Side-chain preferences of an antibody Fv modelled against a glutaredoxin domain-containing protein

The surface covered by the binder is formed mainly by helices and loops, and it mixes charged side chains with exposed hydrophobic ones. It belongs to a glutaredoxin domain-containing protein from Bacillota. Every structure and binding outcome described here is computed, and none is measured.

Target sequence: MVTFYGSHICGGCREAKELFAQKGFSDFQFVEITESTDNLRAFLQLRDHREELRQAREAGMIGIPCFVREDGSITLEAADVLKEAGLGC

Starting Fv: VH: EVQLVESGGGLVQPGRSLRLSCTASGFKFSDHNMDWVRQAPGKGLEWVAEIYPEYRGGHTEYAESVKGRFTISRDDSKSIVYLQMNSLRTEDTALYYCTREQLDYGFGLQRAGMDVWGKGTTVTVSS VL: DIQMTQSPSSVSASVGDRVTITCRASQSIVSYLNWYQQKPGKAPKLLIYKASNLQSGVPSRFSGSGSGTDFTLTISSLQPEDFASYFCQQDVFTPFTFGGGTKVEME

In silico complex, binder last:
């Protein structure tokens, strides 16, 4: 199961959800960071410290969608998640 | 100034090997996925390979036509991407471009096309 | 693999004309569709990314639209420097496939 940090008002997050739905991928938990300060705080631990989010920090971006794998590794690409699930094209 | 400069092209016989290099400058190379794209004379564009940054695991992907024969690699400390081309065939004859994938800086960092291209290096495979 | 079918293969046009080029994906690519311009002897240049976003430095007469499988590049008023070949490309899944190209040439 992949943890999907995002927001319902984020265009990239809606695109990722659409891509997941089109490929039949549902093995993720969506964590909505704009509806819960606990969820936001959990994401900020990643966003503020992880190397994978450094570009987002430097560009002044939030860094979502953000996908955290069970082993704790991070990708910002929905297509990576799909490839790892055997659904990449 | 953002630049990609390819080198290592040339004329080789079928079955031989060639190594292309692409030197990047003017941007943080270690942040970007890099690609090779080729264009046969008078033909369209064909994607060849992609490599992720080392900090993201250095994952590689290949076009089926080159899988098992070509190897993309990178050295982020030197800002260089390589294409090792083994068992070359006449159909590999093309101008080989090194490209940078753009990141979309909206809410996150996603692919947004190839925004920087080198001038290419020519590979001719002929008996 | 996702096949990209581009049409027309060529168009003859005059300065000031509106030119429309279409690109069709064999399966939905959501909005992960890019457009490139290539002049003879030059590397391709990114015009539009993610279907409709204008690349920095590209004139506003270029626009892109579409989502899913059907996409359009429009040049609202063709200029002399716009006579070139144009390629669409998907970057949702490898292999990142290109359309066959459209040559826009002077009538």
């Amino acid at each position: 199961m992949v943890t999907f940090y995002g927001s319902h008002i984020c265009g990239g997050c809606r695109e990722a959800k659409e891509l997941f739905a089109q490929k039949g991928f549902s093995d993720f938990q969506f964590v909505e960071i704009t509806e819960s300060t606990d969820n936001l705080r959990a994401f900020l631990q990643l966003r503020d410290h992880r190397e994978e989010l450094r570009q987002a920090r430097e560009a002044g971006m939030i860094g979502i969608p953000c996908f955290v794998r069970e082993d704790g590794s991070i990708t910002l690409e929905a297509a990576d998640v799909l490839k790892e699930a055997g659904l990449g094209c | 100034e953002v630049q990609l400069v390819e080198s290592g092209g040339g004329l080789v016989q079928p079955g031989r090997s060639l190594r292309l290099s692409c030197t990047a400058s003017g941007f943080k190379f270690s942040d970007h996925n890099m690609d090779w794209v080729r264009q046969a004379p008078g033909k369209g564009l064909e994607w060849v390979a992609e490599i992720y940054p080392e900090y993201r695991g250095g994952h590689t992907e290949y076009a089926e036509s080159v899988k098992g024969r070509f190897t993309i690699s990178r050295d982020d400390s030197k800002s260089i991407v390589y294409l090792q081309m083994n068992s070359l065939r006449t159909e590999d004859t093309a101008l080989y471009y090194c490209t940078r994938e753009q990141l979309d800086y909206g809410f996150g960092l996603q692919r947004a096309g190839m925004d920087v291209w080198g001038k290419g290096t020519t590979v001719t495979v002929s008996s | 693999d996702i096949q990209m079918t581009q049409s027309p293969s060529s168009v003859s046009a005059s300065v000031g004309d509106r030119v429309t080029i279409t690109c069709r994906a064999s399966q939905s690519i959501v909005s992960y569709l890019n457009w490139y311009q290539q002049k003879p002897g030059k590397a391709p240049k990114l015009l539009i990314y993610k279907a409709s976003n204008l690349q920095s430095g590209v004139p506003s007469r270029f626009s892109g639209s579409g989502s899913g499988t059907d996409f359009t590049l429009t040049i609202s008023s063709l200029q002399p420097e716009d006579f070139a070949s144009y390629f669409c490309q998907q970057d949702v899944f490898t292999p990142f496939t290109f359309g066959g190209g459209t040559k826009v040439e002077m009538e």

The prefixes H: and L: mark the binder's heavy and light chains, and target residues carry no prefix. Numbering is sequential along each chain. Each candidate is made from, and compared with, the best design so far, called the template.

1. L:F93M replaces a CDR-L3 phenylalanine that rests against Leu19, Lys23, Ala79, Leu82, Gly88 and Cys89. The mutation produces weaker predicted binding. No reliable pose emerges, so contacts cannot explain the loss.

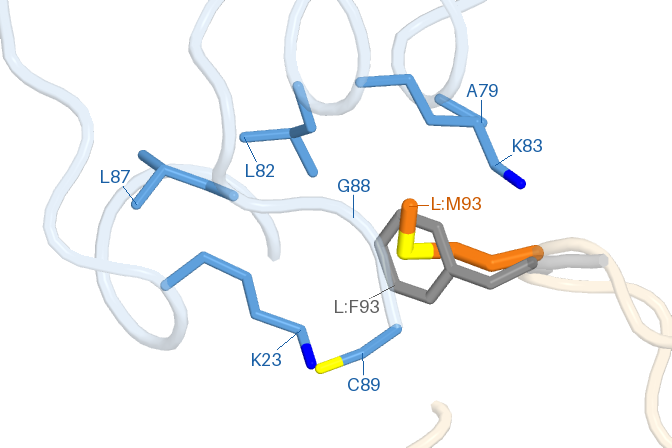
L:F93M is shown with the old side chain in gray, the new one in orange and target residues, including Ala79, Leu82 and Cys89, in blue. In every panel, a dashed line is a polar contact in that particular model; the text follows the consensus of the predictions, so the two can differ.

2. H:Y52R changes a CDR-H2 tyrosine that hydrogen-bonds to Asp80. Against the template, it wins on predicted binding by a wide margin, and it is carried forward. H:Arg52 forms salt bridges with Glu77 and Asp80, suggesting that a long cationic side chain suits this acidic pair better than a neutral hydroxyl does.

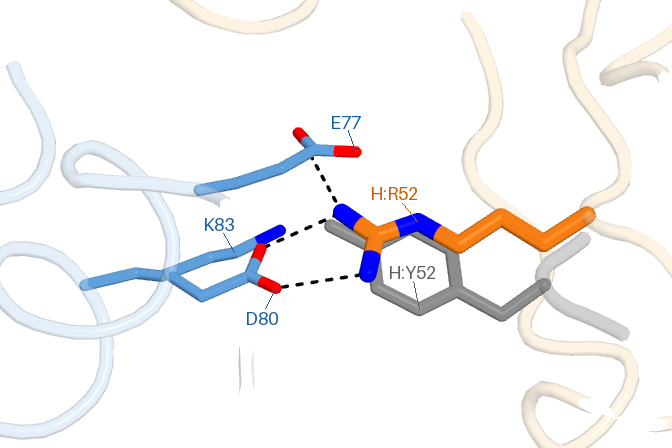
H:Y52R is shown with Glu77, Asp80 and Lys83.

3. L:F93M is now made on the template carrying H:Arg52, in which the phenylalanine covers the same patch as before. The mutation leaves the predicted association about unchanged. L:Met93 keeps Ala79, Leu82, Gly88 and Cys89, gives up Leu19 and Lys23, and reaches Lys83. Elsewhere, L:Tyr32 and L:Thr94 gain hydrogen bonds while H:Asp31 loses its salt bridge to Arg54. Methionine appears to be an adequate hydrophobic substitute in some backgrounds only, and the template retains phenylalanine.

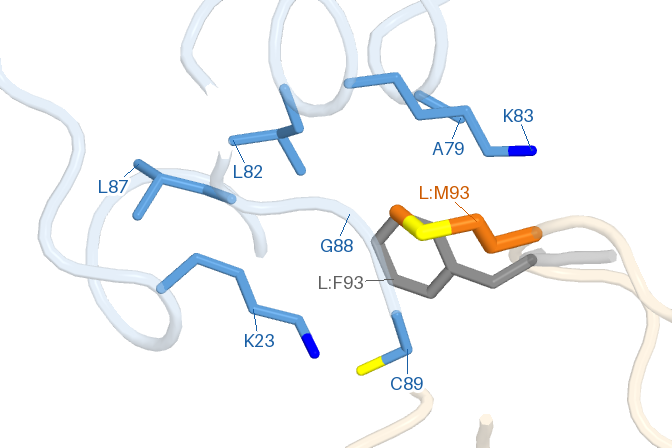
L:F93M is shown with Ala79, Leu82, Lys83 and Cys89.

4. H:Q110T+L:V92I alters a CDR-H3 glutamine that grazes Gly12 and Glu15 and a CDR-L3 valine that contacts Leu19. This candidate is predicted to be a far weaker binder than the template. L:Ile92 still meets Leu19, but H:Thr110 has no persistent partner, and H:Phe107 loses its backbone hydrogen bonds to Ile62 and Gly63 and its packing against Ile64. CDR-H3 may have shifted, although neither mutation can be singled out.

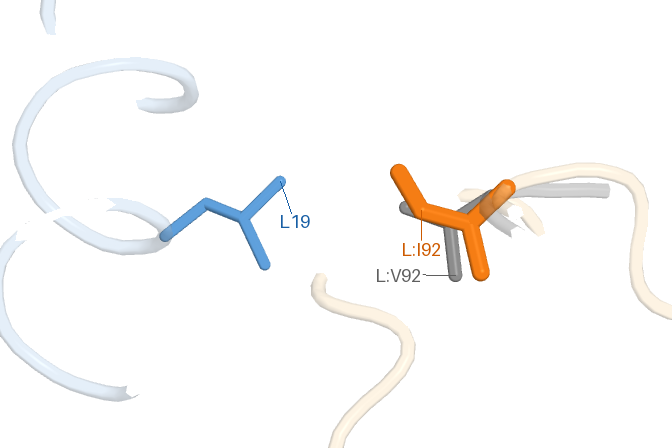
L:V92I is shown with Leu19.

5. L:V92W exchanges the same valine, lying against Leu19, for tryptophan. Computed affinity declines sharply relative to the template. The pose is too uncertain to interpret, though a bulky indole may not fit the space that valine occupies.

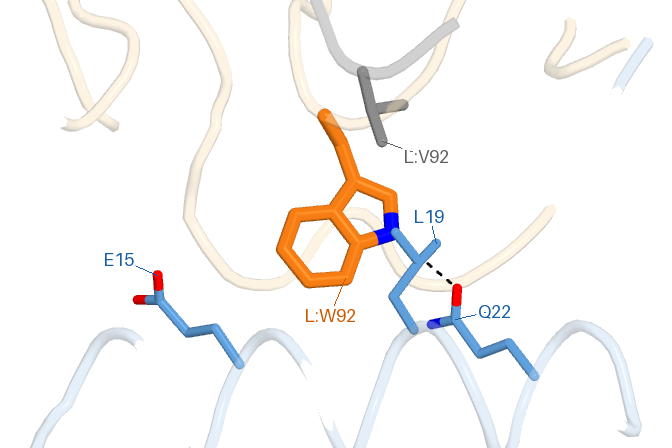
L:V92W is shown with Glu15, Leu19 and Gln22.

6. L:Y32A+L:F93P removes a CDR-L1 tyrosine that brushes Glu15, together with the phenylalanine spanning Leu19, Leu82 and their neighbours. The pair produces much weaker predicted binding. L:Ala32 remains marginally in touch with Glu15, L:Pro93 contacts only Leu19, and CDR-H1 loses salt bridges to Arg54 and Glu58. Uncovering the hydrophobic patch is a plausible cause, but the two effects are not separated.

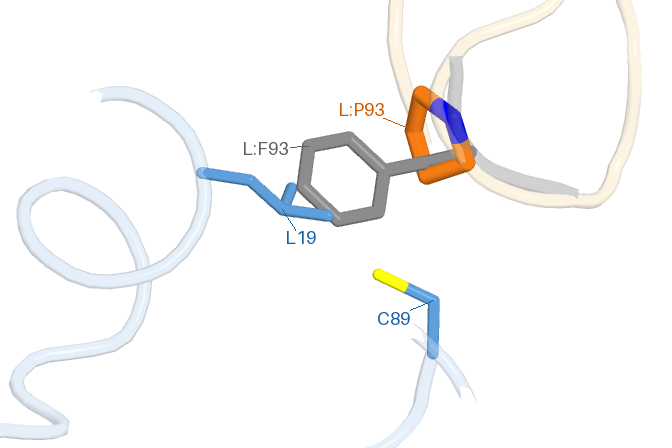
L:F93P is shown with Leu19 and Cys89, the old binder superposed on the new pose.

7. H:F107R replaces a CDR-H3 residue that packs against Ile9, Cys10, Ile62 and Ile64 and pairs its backbone with that of Ile62, Gly63 and Ile64. It roughly ties with the template on predicted binding and is not retained. H:Arg107 trades those contacts for a salt bridge to Glu15, so electrostatic attraction may compensate for their loss.

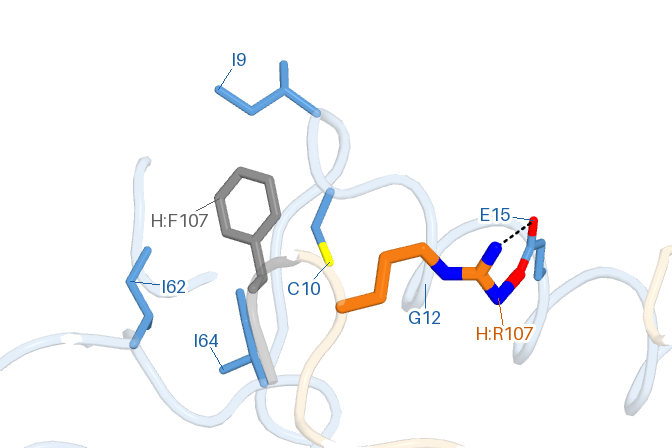
H:F107R is shown with Cys10, Glu15, Ile62 and Ile64.

8. H:G108L adds a side chain to the adjacent glycine, whose backbone hydrogen-bonds to that of Ile64. Relative to the template, it weakens the modelled association. H:Leu108 touches Gln55, Ala56 and Met61, but the Ile64 bond disappears, as do the backbone bonds from H:Phe107 to Ile62 and Gly63. Accommodating leucine seems to draw the two main chains apart.

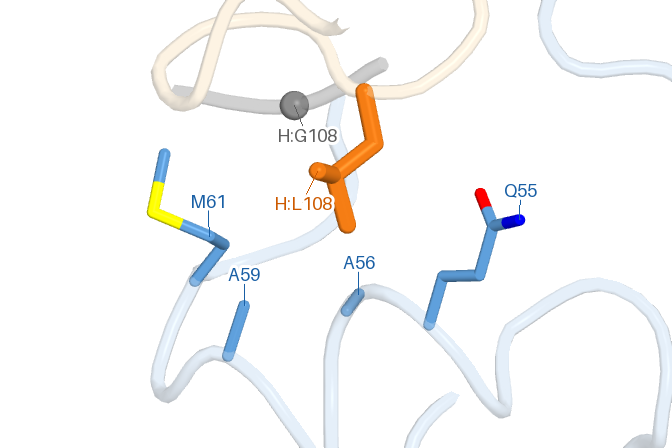
H:G108L is shown with Gln55, Ala56 and Met61, the old binder superposed on the new pose.

9. H:R52N substitutes asparagine for the arginine bridging Glu77 and Asp80. The candidate is expected to be a weaker binder than the template. H:Asn52 makes no lasting target contact, presumably because it lacks both the reach and the charge to engage these carboxylates.

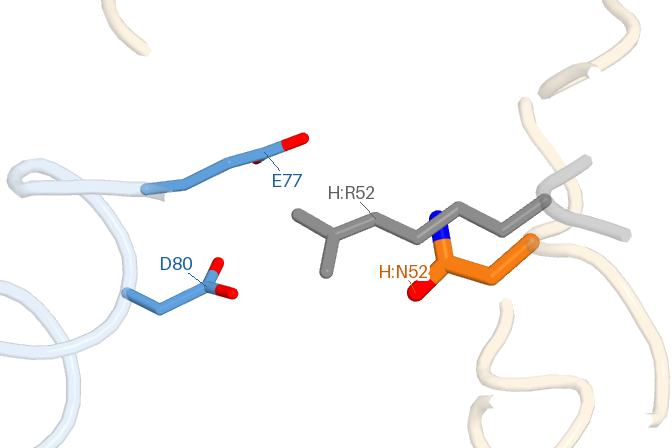
H:R52N is shown with Glu77 and Asp80.

10. H:G108M places an unbranched side chain on the glycine that pairs with Ile64. Computed affinity falls below that of the template. H:Met108 lies against Ile64, Pro65 and Leu76, yet its backbone bond to Ile64 is lost, along with that of H:Phe107 to Ile62. As with leucine, added packing apparently fails to repay the disturbed backbone pairing.

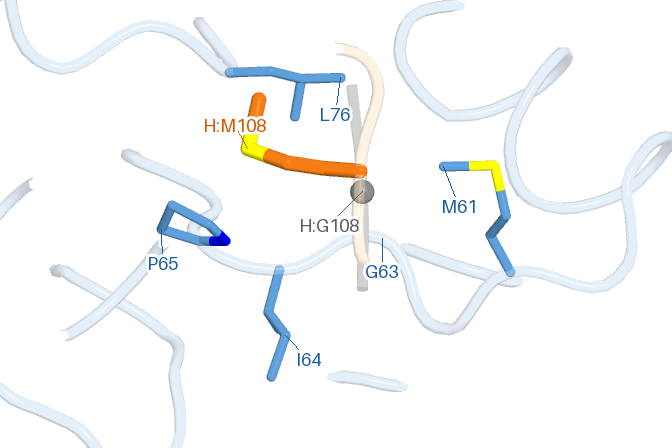
H:G108M is shown with Ile64, Pro65 and Leu76.

11. L:F93S puts serine in place of the ring that covers Leu19, Ala79, Leu82 and the surrounding patch. The predicted result is far weaker binding. No dependable pose is obtained, but a small polar residue would be expected to leave this largely nonpolar surface uncovered.

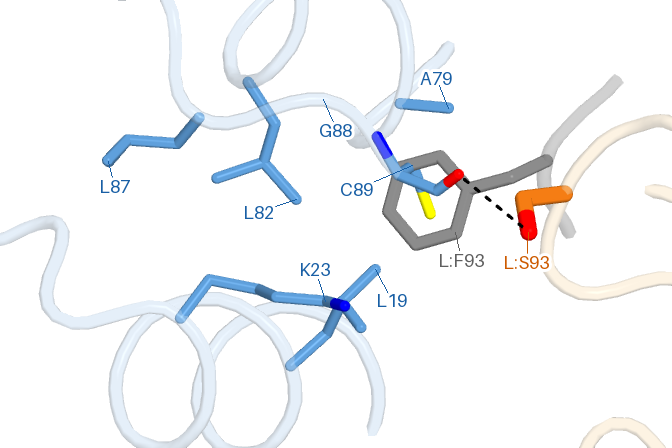
L:F93S is shown with Leu19, Ala79, Leu82 and Cys89.

12. H:Y105L+L:F93H changes a CDR-H3 tyrosine in glancing contact with Met61 and the phenylalanine on that same patch. Against the template, the pair loses heavily on modelled binding. H:Leu105 settles against Met61, whereas L:His93 keeps only Cys89. A poor match between the polar imidazole and the patch would fit the other results at this position, although H:Y105L may also contribute.

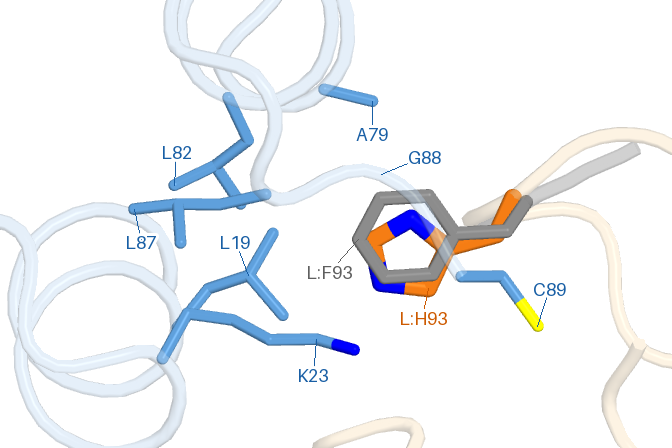
L:F93H is shown with Leu19, Leu82 and Cys89.

13. H:Y55A truncates a CDR-H2 tyrosine that leans on Glu51 and hydrogen-bonds to Gln55. It strengthens the predicted association and enters the template. H:Ala55 preserves the Glu51 contact, and H:Arg56 now hydrogen-bonds to Gln55. Removing the ring may give this neighbour room to approach.

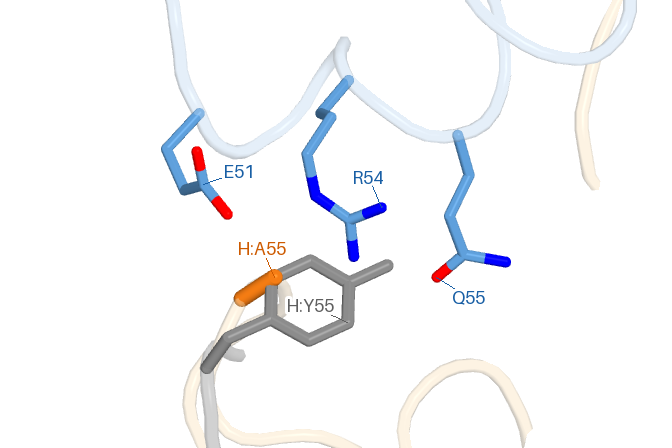
H:Y55A is shown with Glu51, Arg54 and Gln55.

14. H:F107I replaces the phenylalanine that sits among Ile9, Cys10, Ile62 and Ile64 and bonds to the target's backbone. Compared with the template, this candidate is predicted to be the weaker binder. H:Ile107 retains most contacts but loses Ile9 and the backbone bond to Ile64. The shorter, β-branched residue may fit less well while offering nothing like the compensating salt bridge of arginine.

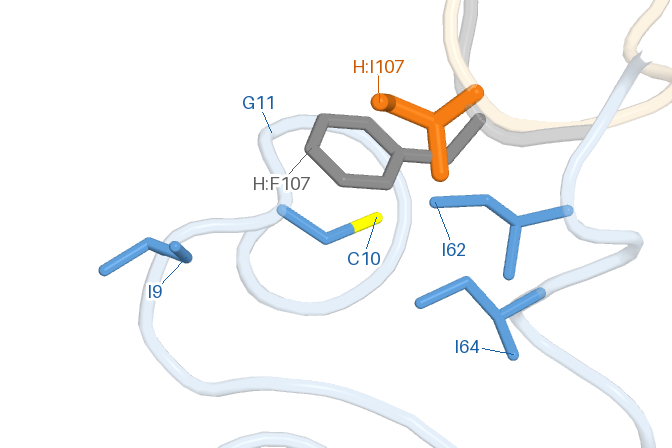
H:F107I is shown with Ile9, Cys10, Ile62 and Ile64.

15. H:E54K+L:Y32W reverses the charge of a CDR-H2 glutamate with no stable target contact and enlarges the CDR-L1 tyrosine that skims Glu15 and Ala16. Computed affinity improves over the template, and both mutations are kept. L:Trp32 packs against Glu15 and Leu19, H:Leu109 gains contact with Met61, and H:Lys54 still has no steady partner. The indole may bury more of the helix, and lysine may favor the acidic surface at a distance, but neither contribution is isolated.

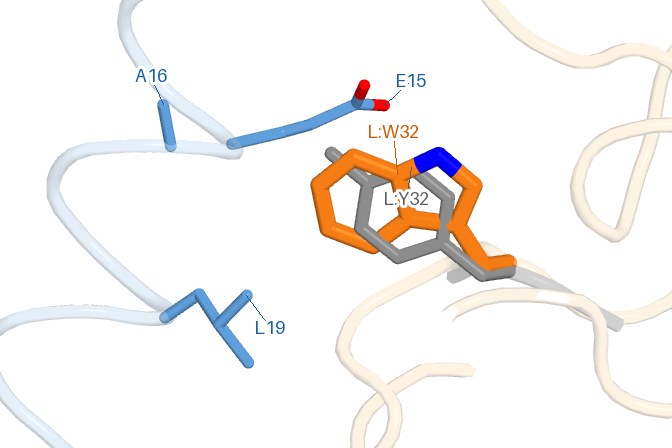
L:Y32W is shown with Glu15, Ala16 and Leu19.

The best design of the series carries H:Y52R+H:E54K+H:Y55A+L:Y32W. It is predicted to bind far better than the starting Fv, and its interface is modelled with confidence.

Final Fv: VH: EVQLVESGGGLVQPGRSLRLSCTASGFKFSDHNMDWVRQAPGKGLEWVAEIRPKARGGHTEYAESVKGRFTISRDDSKSIVYLQMNSLRTEDTALYYCTREQLDYGFGLQRAGMDVWGKGTTVTVSS VL: DIQMTQSPSSVSASVGDRVTITCRASQSIVSWLNWYQQKPGKAPKLLIYKASNLQSGVPSRFSGSGSGTDFTLTISSLQPEDFASYFCQQDVFTPFTFGGGTKVEME

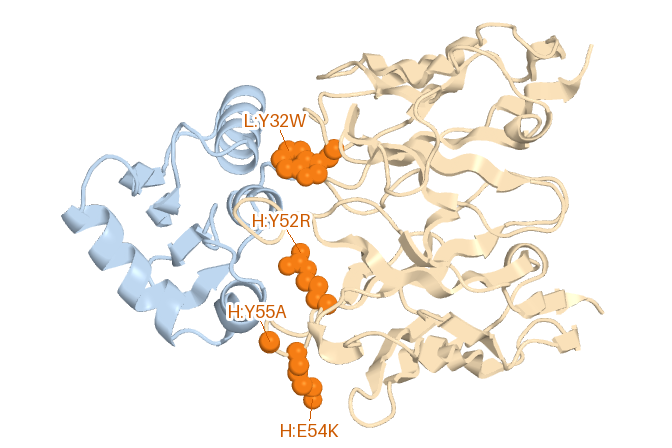
The final complex is shown with the target in pale blue, the binder in pale orange and the side chains that differ from the start as orange spheres.

Taken together, the predictions favor a binder that engages three regions of this target. The acidic pair Glu77 and Asp80 is best met by the long, positive H:Arg52, joined at Glu77 by H:Arg111 in the final model. The patch around Leu19, Ala79 and Leu82 favors a large hydrophobic residue, most dependably L:Phe93. The loop from Ile62 to Ile64 favors backbone pairing with H:Phe107 and H:Gly108, although H:Arg107 offers a comparable alternative through Glu15. Around these anchors, the models prefer the small H:Ala55, the compact L:Val92, and L:Trp32 combined with H:Lys54. They disfavor neutral replacements for H:Arg52, small or polar replacements for L:Phe93, isoleucine in place of H:Phe107, and added bulk at H:Gly108 or L:Val92.